# A nanobody against a SAM domain-containing protein

The target, a SAM domain-containing protein from jawed vertebrates: GTQSKETLRQNLLLWSVADVATYISAAGFPEQAVAFRTQEIDGKSLLLMQRSDVLTGLSIRLGPALKIYERHVKMLQRTHFLDEEDDL

The starting nanobody: QVQLVETGGGLVQPGGSLKLSCAASGSIDILNLMGWYRQAPGKQRELVATMLAPVVIKSEDSVKGRFTISRDNAKNTVYLQMNSLKPEDTAVYYCNADHILDSKLNYWGQGTQVTVSS

Predicted structure:
């Protein structure tokens, strides 16, 4: 519901490096989560990443990088920056 | 189409525990924002706990530390473990599943009554 979405928006800004890595690992990418931790990607950093940061900036294999970007990074960014009723 | 069915409500003594279950039918892979809400008589429905599966995004209200949301992906089931129950927790509890971006993909269960009383 609406309260859950607003809670997520607020919490994304507060996600630690560990929270981001936990999310990526539990999403099915435990090996790649190490790269996110190593590069110290917290919630604020995750919301600012560009596609190239994920595909080339983390030294992870292209296949998983594409999936992580399209399924998770892009989605979380859209949730934070976009009105939920506009596009998707 | 997704259907959500809550179970596990009932009458319990103060200080007791209950575990609510929300079983989903149909594909919920794209409904990754899950939550438990409650509505007491004469009050507005309020968020109790939520998660962006599999990460828990806890509410900061009076249930913090007593209630825990969890999910069993294999069973398409979301749980709310409720401990140290108080009369103030008496309410109808609803499960909600959302698509995080598409507001049209938002589903609610029918609710399950939780009553905390002597």
């Amino acid at each position: 519901g609406t309260q859950s979405k607003e809670t997520l928006r607020q919490n994304l800004l507060l996600w630690s490096v560990a929270d981001v890595a936990t999310y990526i690992s539990a999403a099915g990418f435990p090996e790649q989560a190490v790269a996110f931790r190593t590069q110290e990607i917290d919630g604020k950093s995750l919301l600012l990443m560009q596609r190239s940061d994920v595909l080339t900036g983390l030294s992870i294999r292209l296949g998983p990088a594409l999936k992580i970007y399209e399924r998770h990074v892009k989605m979380l960014q859209r949730t934070h920056f976009l009105d939920e009723e506009d596009d998707l | 189409q997704v259907q959500l069915v809550e179970t596990g409500g009932g009458l319990v003594q103060p200080g007791g525990s209950l575990k609510l279950s929300c079983a989903a039918s149909g594909s919920i892979d794209i409904l990754n924002l899950m939550g438990w809400y409650r509505q007491a008589p004469g009050k507005q429905r309020e968020l109790v706990a939520t998660m962006l599966a599999p990460v828990v995004i806890k509410s900061e209200d009076s249930v913090k530390g007593r209630f825990t949301i969890s999910r069993d992906n294999a069973k398409n089931t979301v749980y709310l473990q409720m401990n140290s129950l108080k009369p103030e927790d008496t309410a109808v509890y609803y499960c909600n599943a959302d698509h995080i971006l598409d507001s049209k993909l938002n589903y609610w269960g029918q609710g399950t009554q939780v009553t905390v009383s002597s």

Each chain is numbered sequentially, without an antibody numbering scheme. All complexes here are computed models, and the binding outcomes drawn from them are predictions, not measurements.

## The site

The site is mostly helical. The target's N-terminal stretch, Gly1 to Lys5, hydrogen bonds to the binder's framework (Tyr37, Arg45, Leu47), CDR2 (Thr50) and CDR3 (Asn96, Asp98, His99), while Leu33 of CDR1 rests on target Ser4 and Lys5. CDR2 also covers a surface that includes target Leu8, Trp15, Tyr23 and Ala26. In CDR3, Ile100 and Leu101 lie against the helix bearing target Met75 and Thr79.

## The tip of CDR3

The first step, I100L, is predicted to be tolerated. Leucine keeps isoleucine's packing against target Leu8 and Met75, although both it and binder Leu101 lose touch with target Thr79. This greasy patch seems to accept either isomer, but with no gain the starting design is kept.

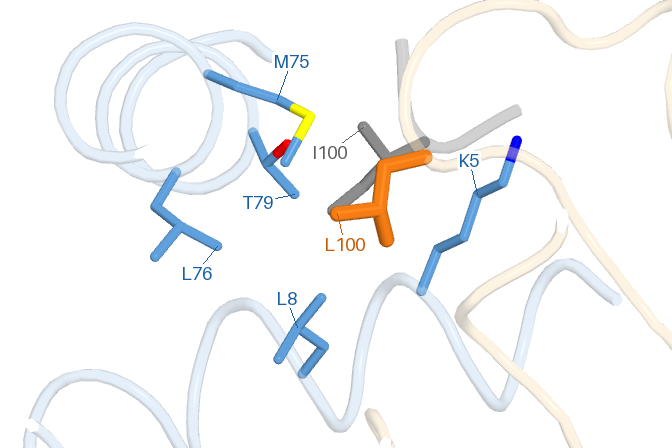
I100L near target Leu8, Met75 and Thr79, with the old side chain gray, the new one orange and target residues blue. In every panel, a dashed line is a polar contact in that particular model; only those that persist from model to model count as bonds in the text.

With D102S, predicted affinity falls. Binder Asp102 has no steady partner on the target, yet the serine variant cannot be placed reliably. The contacts do not explain the loss, and the change is dropped.

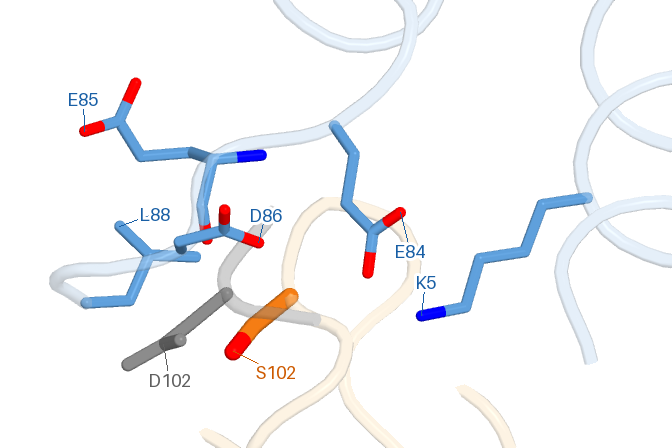
D102S with target Lys5, Glu84, Glu85 and Asp86.

I100G is predicted to be severely damaging. Glycine removes the side chain that lies against target Leu8, Met75 and Thr79, and no convincing complex emerges. Lost hydrophobic packing is the likely cause, perhaps compounded by a floppier loop.

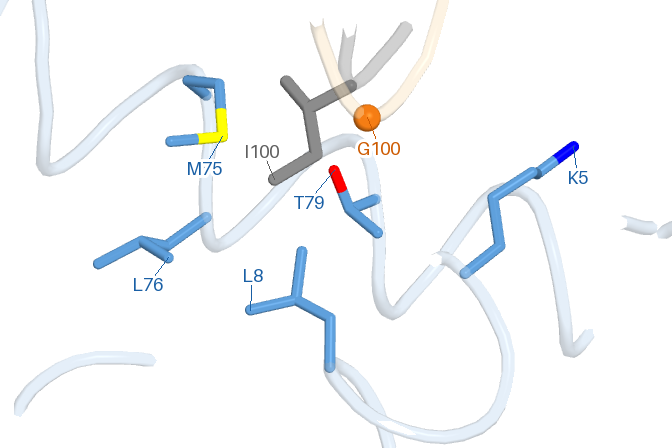
I100G with target Leu8, Met75 and Thr79.

Under I100Y + D102S the modelled interface deteriorates sharply, leaving no dependable binding geometry. Tyrosine may be too bulky for the space isoleucine fills by target Leu8, but D102S is unfavorable by itself in this background, so the ring cannot take all the blame.

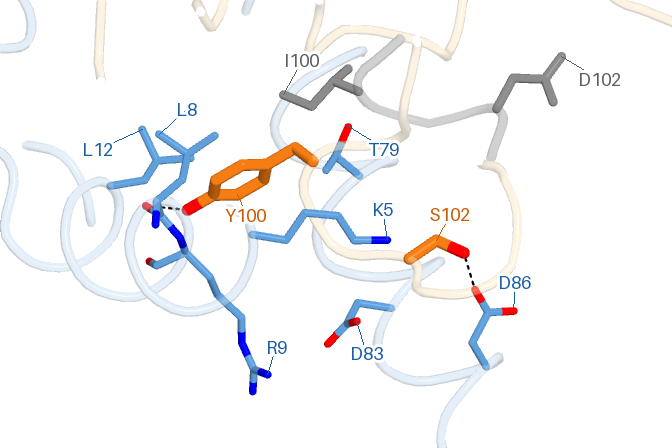
I100Y + D102S with target Lys5, Leu8, Thr79 and Asp86.

## The target's N-terminus and the flanking loops

Predicted affinity decreases steeply with P54W + N96I, and the binder's placement becomes uncertain. In CDR2, a large indole replaces the proline resting on target Tyr23 and Ala26. In CDR3, isoleucine cannot make the side-chain hydrogen bond that asparagine offers the backbone of target Gly1. Either change could be responsible.

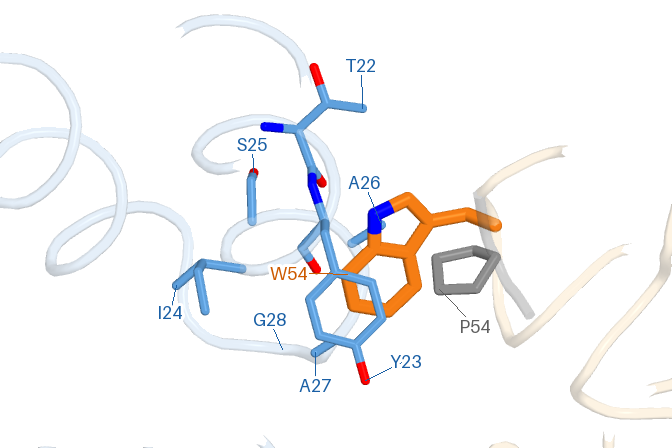
P54W, with the variant laid onto the earlier design's pose, near target Thr22, Tyr23 and Ala26.

D98E is predicted to be highly damaging. Binder Asp98 hydrogen bonds to the backbone of target Gly1 and lies against Lys5, whereas the glutamate variant finds no well-defined position. The charge is unchanged, so the extra methylene is the suspect: it probably carries the carboxylate past its partners.

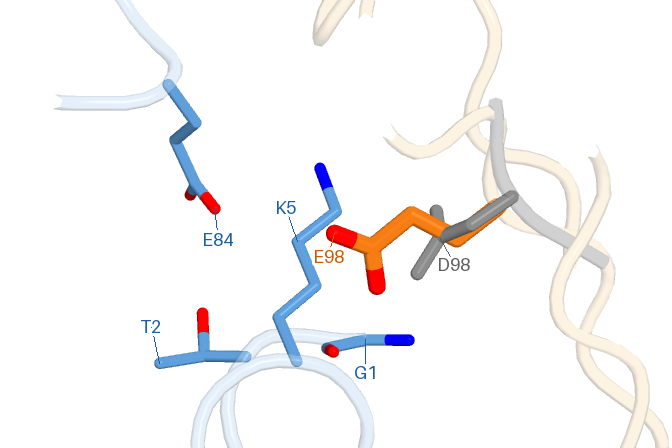
D98E, with the variant laid onto the earlier design's pose, near target Gly1 and Lys5.

The step L33W + S103T also brings a large fall in predicted affinity, with no trustworthy model of the complex. Binder Leu33 sits against target Ser4 and Lys5, where tryptophan could crowd the helix, while Ser103 only grazes target Lys5 and Glu84. Crowding is plausible, though the two changes are not separated. The starting design remains the best so far.

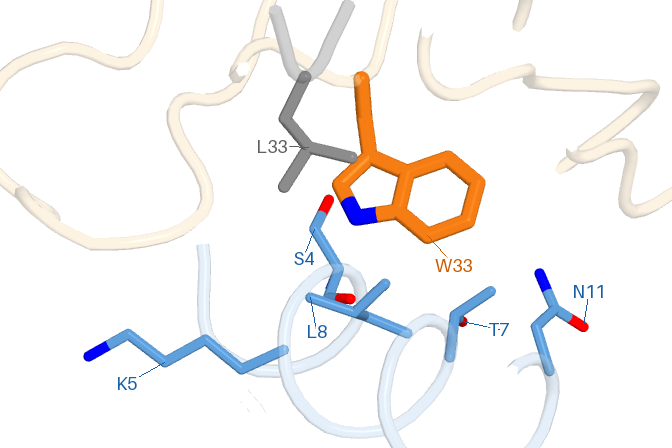
L33W with target Ser4, Lys5 and Leu8.

## CDR1 and the polar contacts

With L31N + K58S the modelled interface improves. Leu31 in CDR1 has no stable contact, but asparagine hydrogen bonds to target Tyr23 and the backbone of Arg71, as suits an amide that can both donate and accept. In CDR2, the small Ser58 settles against target Thr7, which lysine only brushes. Binder Ile30 and Ile57 pick up target Ala26 and Trp15, respectively, while Ile100 loses Thr79. The new hydrogen bonds are an attractive explanation, but the credit belongs to the pair, and both changes are carried forward.

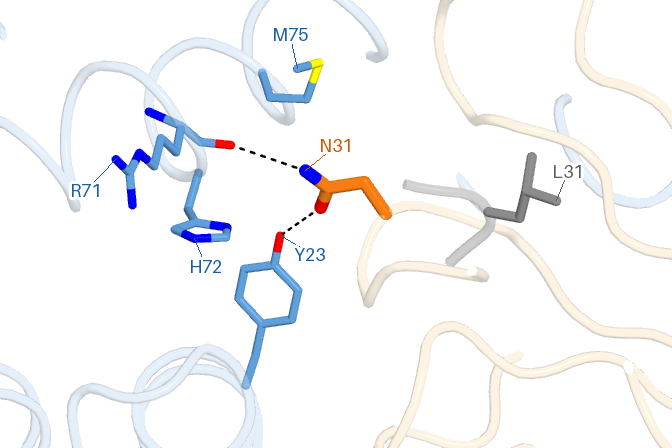
L31N, with the old binder laid onto the new pose, near target Tyr23, Arg71 and Met75.

Next comes D98T + N106D, and predicted affinity rises. Thr98 gives up aspartate's salt bridge to target Lys5, but keeps the hydrogen bond to the Gly1 backbone and packs against both residues. Asp106 also bonds to that backbone, where asparagine has no steady contact, and framework Tyr37 adds contacts with target Gln3 and Ser4. A carboxylate should suit the positively charged start of a chain, so the pair may work by moving the acid to a better place. This becomes the best design so far.

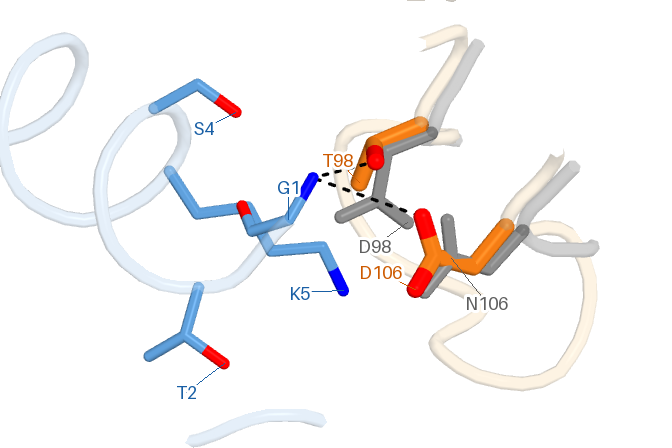
D98T + N106D with target Gly1, Thr2, Ser4 and Lys5.

L33V + I57K is predicted to be very damaging. Of Leu33's partners, target Ser4, Lys5 and Leu8, the shorter valine keeps only Ser4. Ile57 lies across target Thr7, Leu8, Asn11 and Trp15 and makes a backbone hydrogen bond to Asn11, whereas lysine scarcely reaches Asn11. The binder's bonds from Asn31 to target Arg71 and from Arg45 to target Gln3 also disappear. Despite some new packing elsewhere, uncovering target Leu8 from two sides probably costs too much, and neither change is kept.

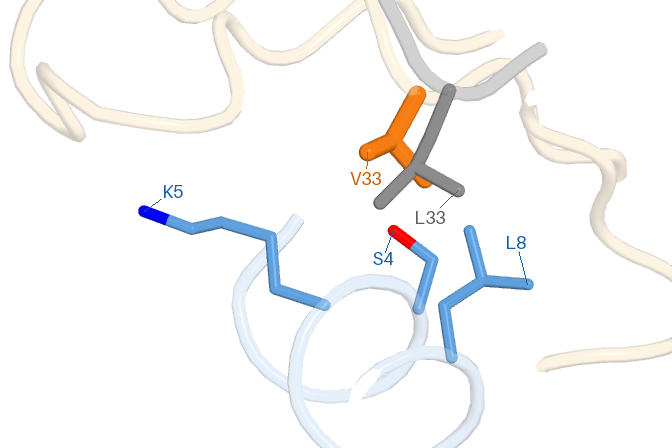
L33V with target Ser4, Lys5 and Leu8.

## Along CDR3

D102S, tried in this newer background, leaves predicted affinity about the same. Binder Asp102 only skims target Lys5, and the serine variant bonds to that lysine through its backbone. The earlier penalty therefore seems to depend on context. The best design so far keeps aspartate.

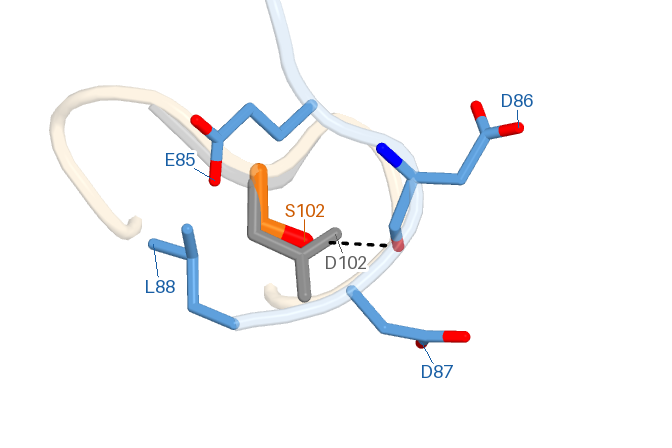
D102S with target Glu85, Asp86, Asp87 and Leu88.

The modelled interface deteriorates greatly with S58T + I100Q, and no reliable arrangement is found. Threonine adds a methyl group at a position that only grazes target Thr7, while glutamine brings a polar amide to target Leu8 and Met75. The latter looks the poorer chemical match, though it is not tested alone.

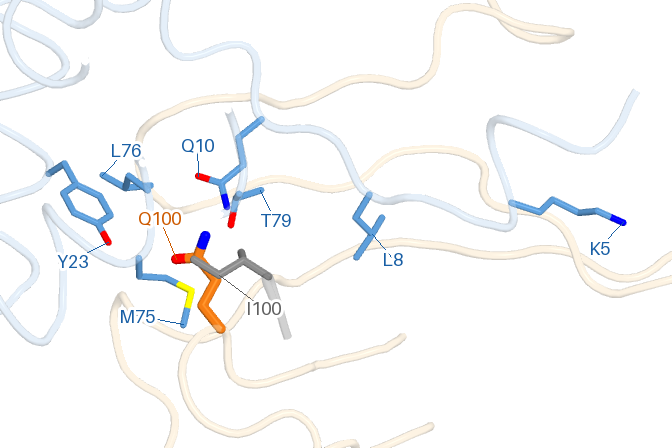
I100Q with target Leu8, Met75 and Thr79.

For N96Y + D106Q, predicted affinity drops a long way and the complex is poorly defined. Both original binder residues hydrogen bond to the backbone of target Gly1. Tyrosine is much larger than asparagine, and glutamine is longer than aspartate and uncharged, so together they probably disrupt the polar cradle around the target's terminus.

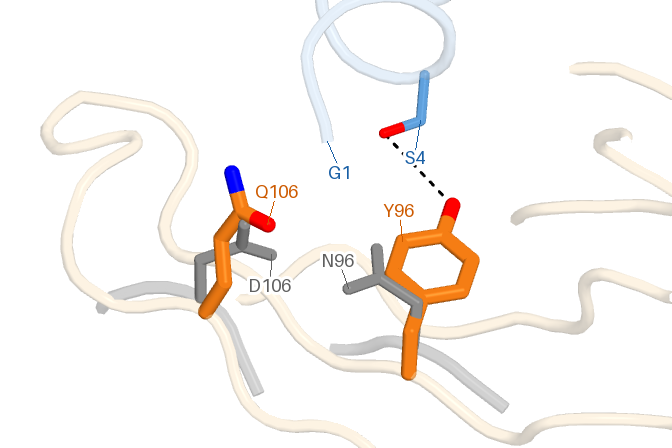
N96Y + D106Q with target Gly1 and Ser4.

N96M + I100R is predicted to be strongly damaging, again without a credible docking geometry. Methionine removes the amide that bonds to target Gly1, and arginine brings a charge to the nonpolar Leu8 and Met75 patch. Both are mismatches in principle, and their shares cannot be told apart.

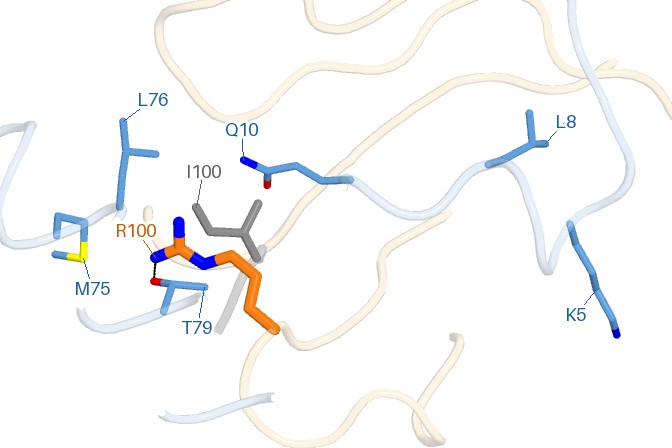
I100R with target Lys5, Leu8 and Met75.

S58K + T98D restores two starting residues, and predicted affinity decreases. Binder Lys58 packs against target Thr7 and Asp98 regains its salt bridge to Lys5, but Asp106 loses its hydrogen bond to target Gly1. The two aspartates may compete or repel each other near the terminus, although the lysine could also contribute. An extra salt bridge need not make a better interface, and Ser58 and Thr98 stay.

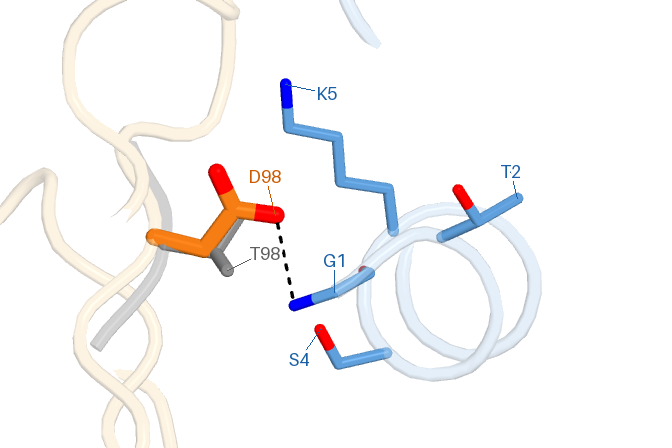
T98D with target Gly1, Ser4 and Lys5.

## The CDR2 face

With V55Y + K104I, predicted affinity falls sharply. Binder Val55 sits against target Trp15 and Asp19. Tyrosine reaches Thr22 and Tyr23 and bonds to the Asp19 backbone, but leaves Trp15. Binder Ile57 also loses target Trp15 and its bond to Asn11, and Pro54 loses target Thr22, suggesting that the ring displaces the loop. In CDR3, Ile100 regains target Thr79, while position 104 goes from brushing target Leu88 to no stable contact. That second change may still contribute, and both are dropped.

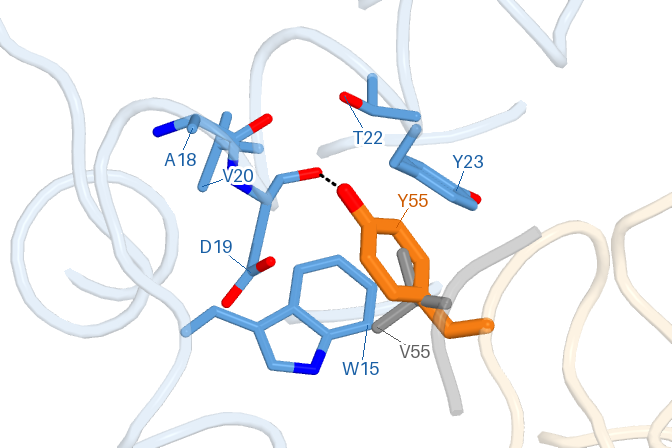
V55Y with target Trp15, Asp19, Thr22 and Tyr23.

P54F is predicted to be advantageous. Proline touches target Thr22 and Ala26, and phenylalanine only Ala26, so the ring's own contacts do not explain the gain. Binder Val55, Ser58 and Ile100 now pack on target Thr22, Thr7 and Thr79, respectively, although Ile30 loses Tyr23. Removing proline's backbone constraint may let the loop seat better. Phe54 joins the best design so far, and shows that the earlier loss with P54W + N96I is no general verdict against aromatics here.

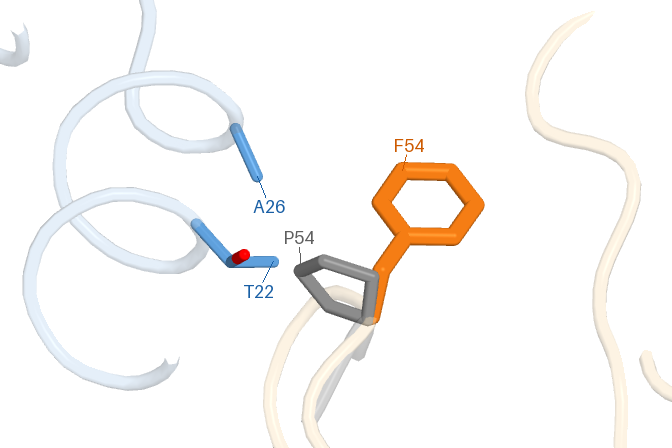
P54F with target Thr22 and Ala26.

T50S + S58D makes the modelled interface deteriorate badly. Locally it looks reasonable: binder Ser50 hydrogen bonds to target Ser4, where threonine packs, and Asp58 adds a hydrogen bond to target Thr7. However, framework Tyr37 loses its packing on target Gln3 and its bonds to both the side chain and backbone of Ser4. The new bonds appear a poor trade for that anchor, and the pair is set aside.

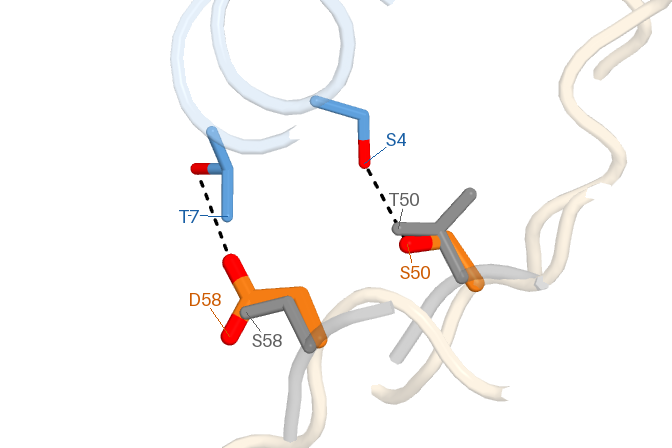
T50S + S58D with target Ser4 and Thr7.

V55I is predicted to be tolerated. Isoleucine keeps valine's contacts with target Trp15 and Asp19 and exchanges Thr22 for Tyr23. Binder Asn31 and His99 gain target Met75, while Ser103 loses its hydrogen bond to target Glu84. There seems to be room for another carbon but no reward for it, so valine stays.

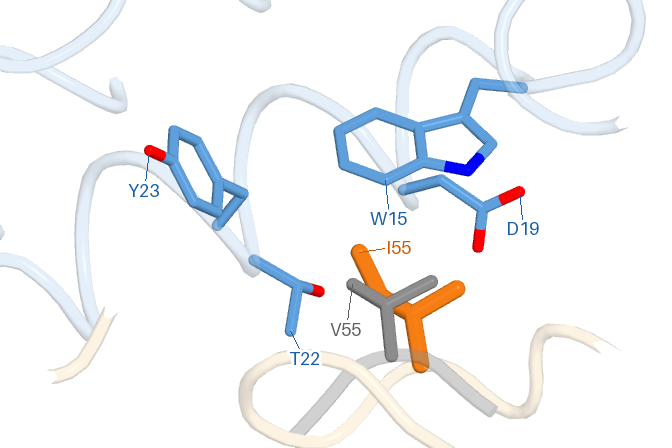
V55I with target Trp15, Asp19, Thr22 and Tyr23.

## What the target wants

The best design overall carries L31N + P54F + K58S + D98T + N106D. Its modelled interface is confidently defined, and its predicted affinity is far above that of the start.

Its sequence: QVQLVETGGGLVQPGGSLKLSCAASGSIDINNLMGWYRQAPGKQRELVATMLAFVVISSEDSVKGRFTISRDNAKNTVYLQMNSLKPEDTAVYYCNATHILDSKLDYWGQGTQVTVSS

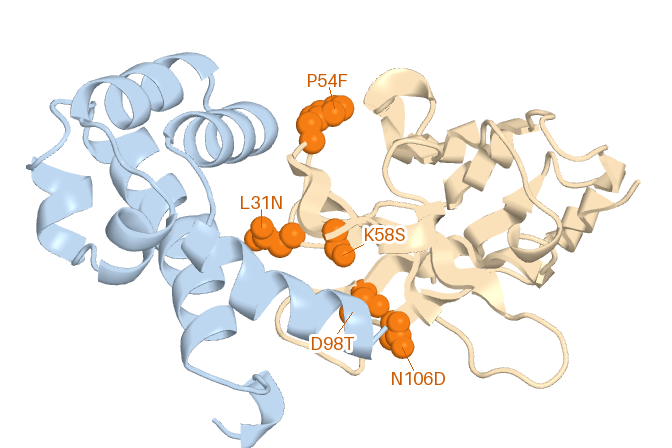
The whole final complex, with the target pale blue, the binder pale orange and side chains that differ from the start as orange spheres.

At the target's N-terminus, the predictions favor short polar side chains: binder Asn96 and Thr98 at Gly1, beside an undisturbed framework grip from Tyr37, Arg45 and Leu47. Asp106 is favored together with Thr98, although its own bond to Gly1 is not evident in the final model. Glutamate at 98 is disfavored, as is every pair that replaces Asn96. Since the target sequence may be one domain of a longer protein, a free terminus at Gly1 may not exist there.

Around target Leu8, Trp15 and Met75, the predictions favor medium-sized aliphatic residues on the binder: Leu33, valine or isoleucine at 55, Ile57, and isoleucine or leucine at 100, with the unvaried Leu52 and Leu101 completing the surface. Glycine at 100 is disfavored, and designs bringing aromatic, polar or charged groups to these positions all fare poorly, though always alongside a second change.

At the rim, the predictions favor phenylalanine at binder position 54, over target Ala26. They also favor Asn31, facing target Tyr23 and Arg71, paired with Ser58 by target Thr7. Above all, they favor keeping the existing anchors, since a new hydrogen bond or salt bridge repeatedly fails to pay when established contacts are lost with it.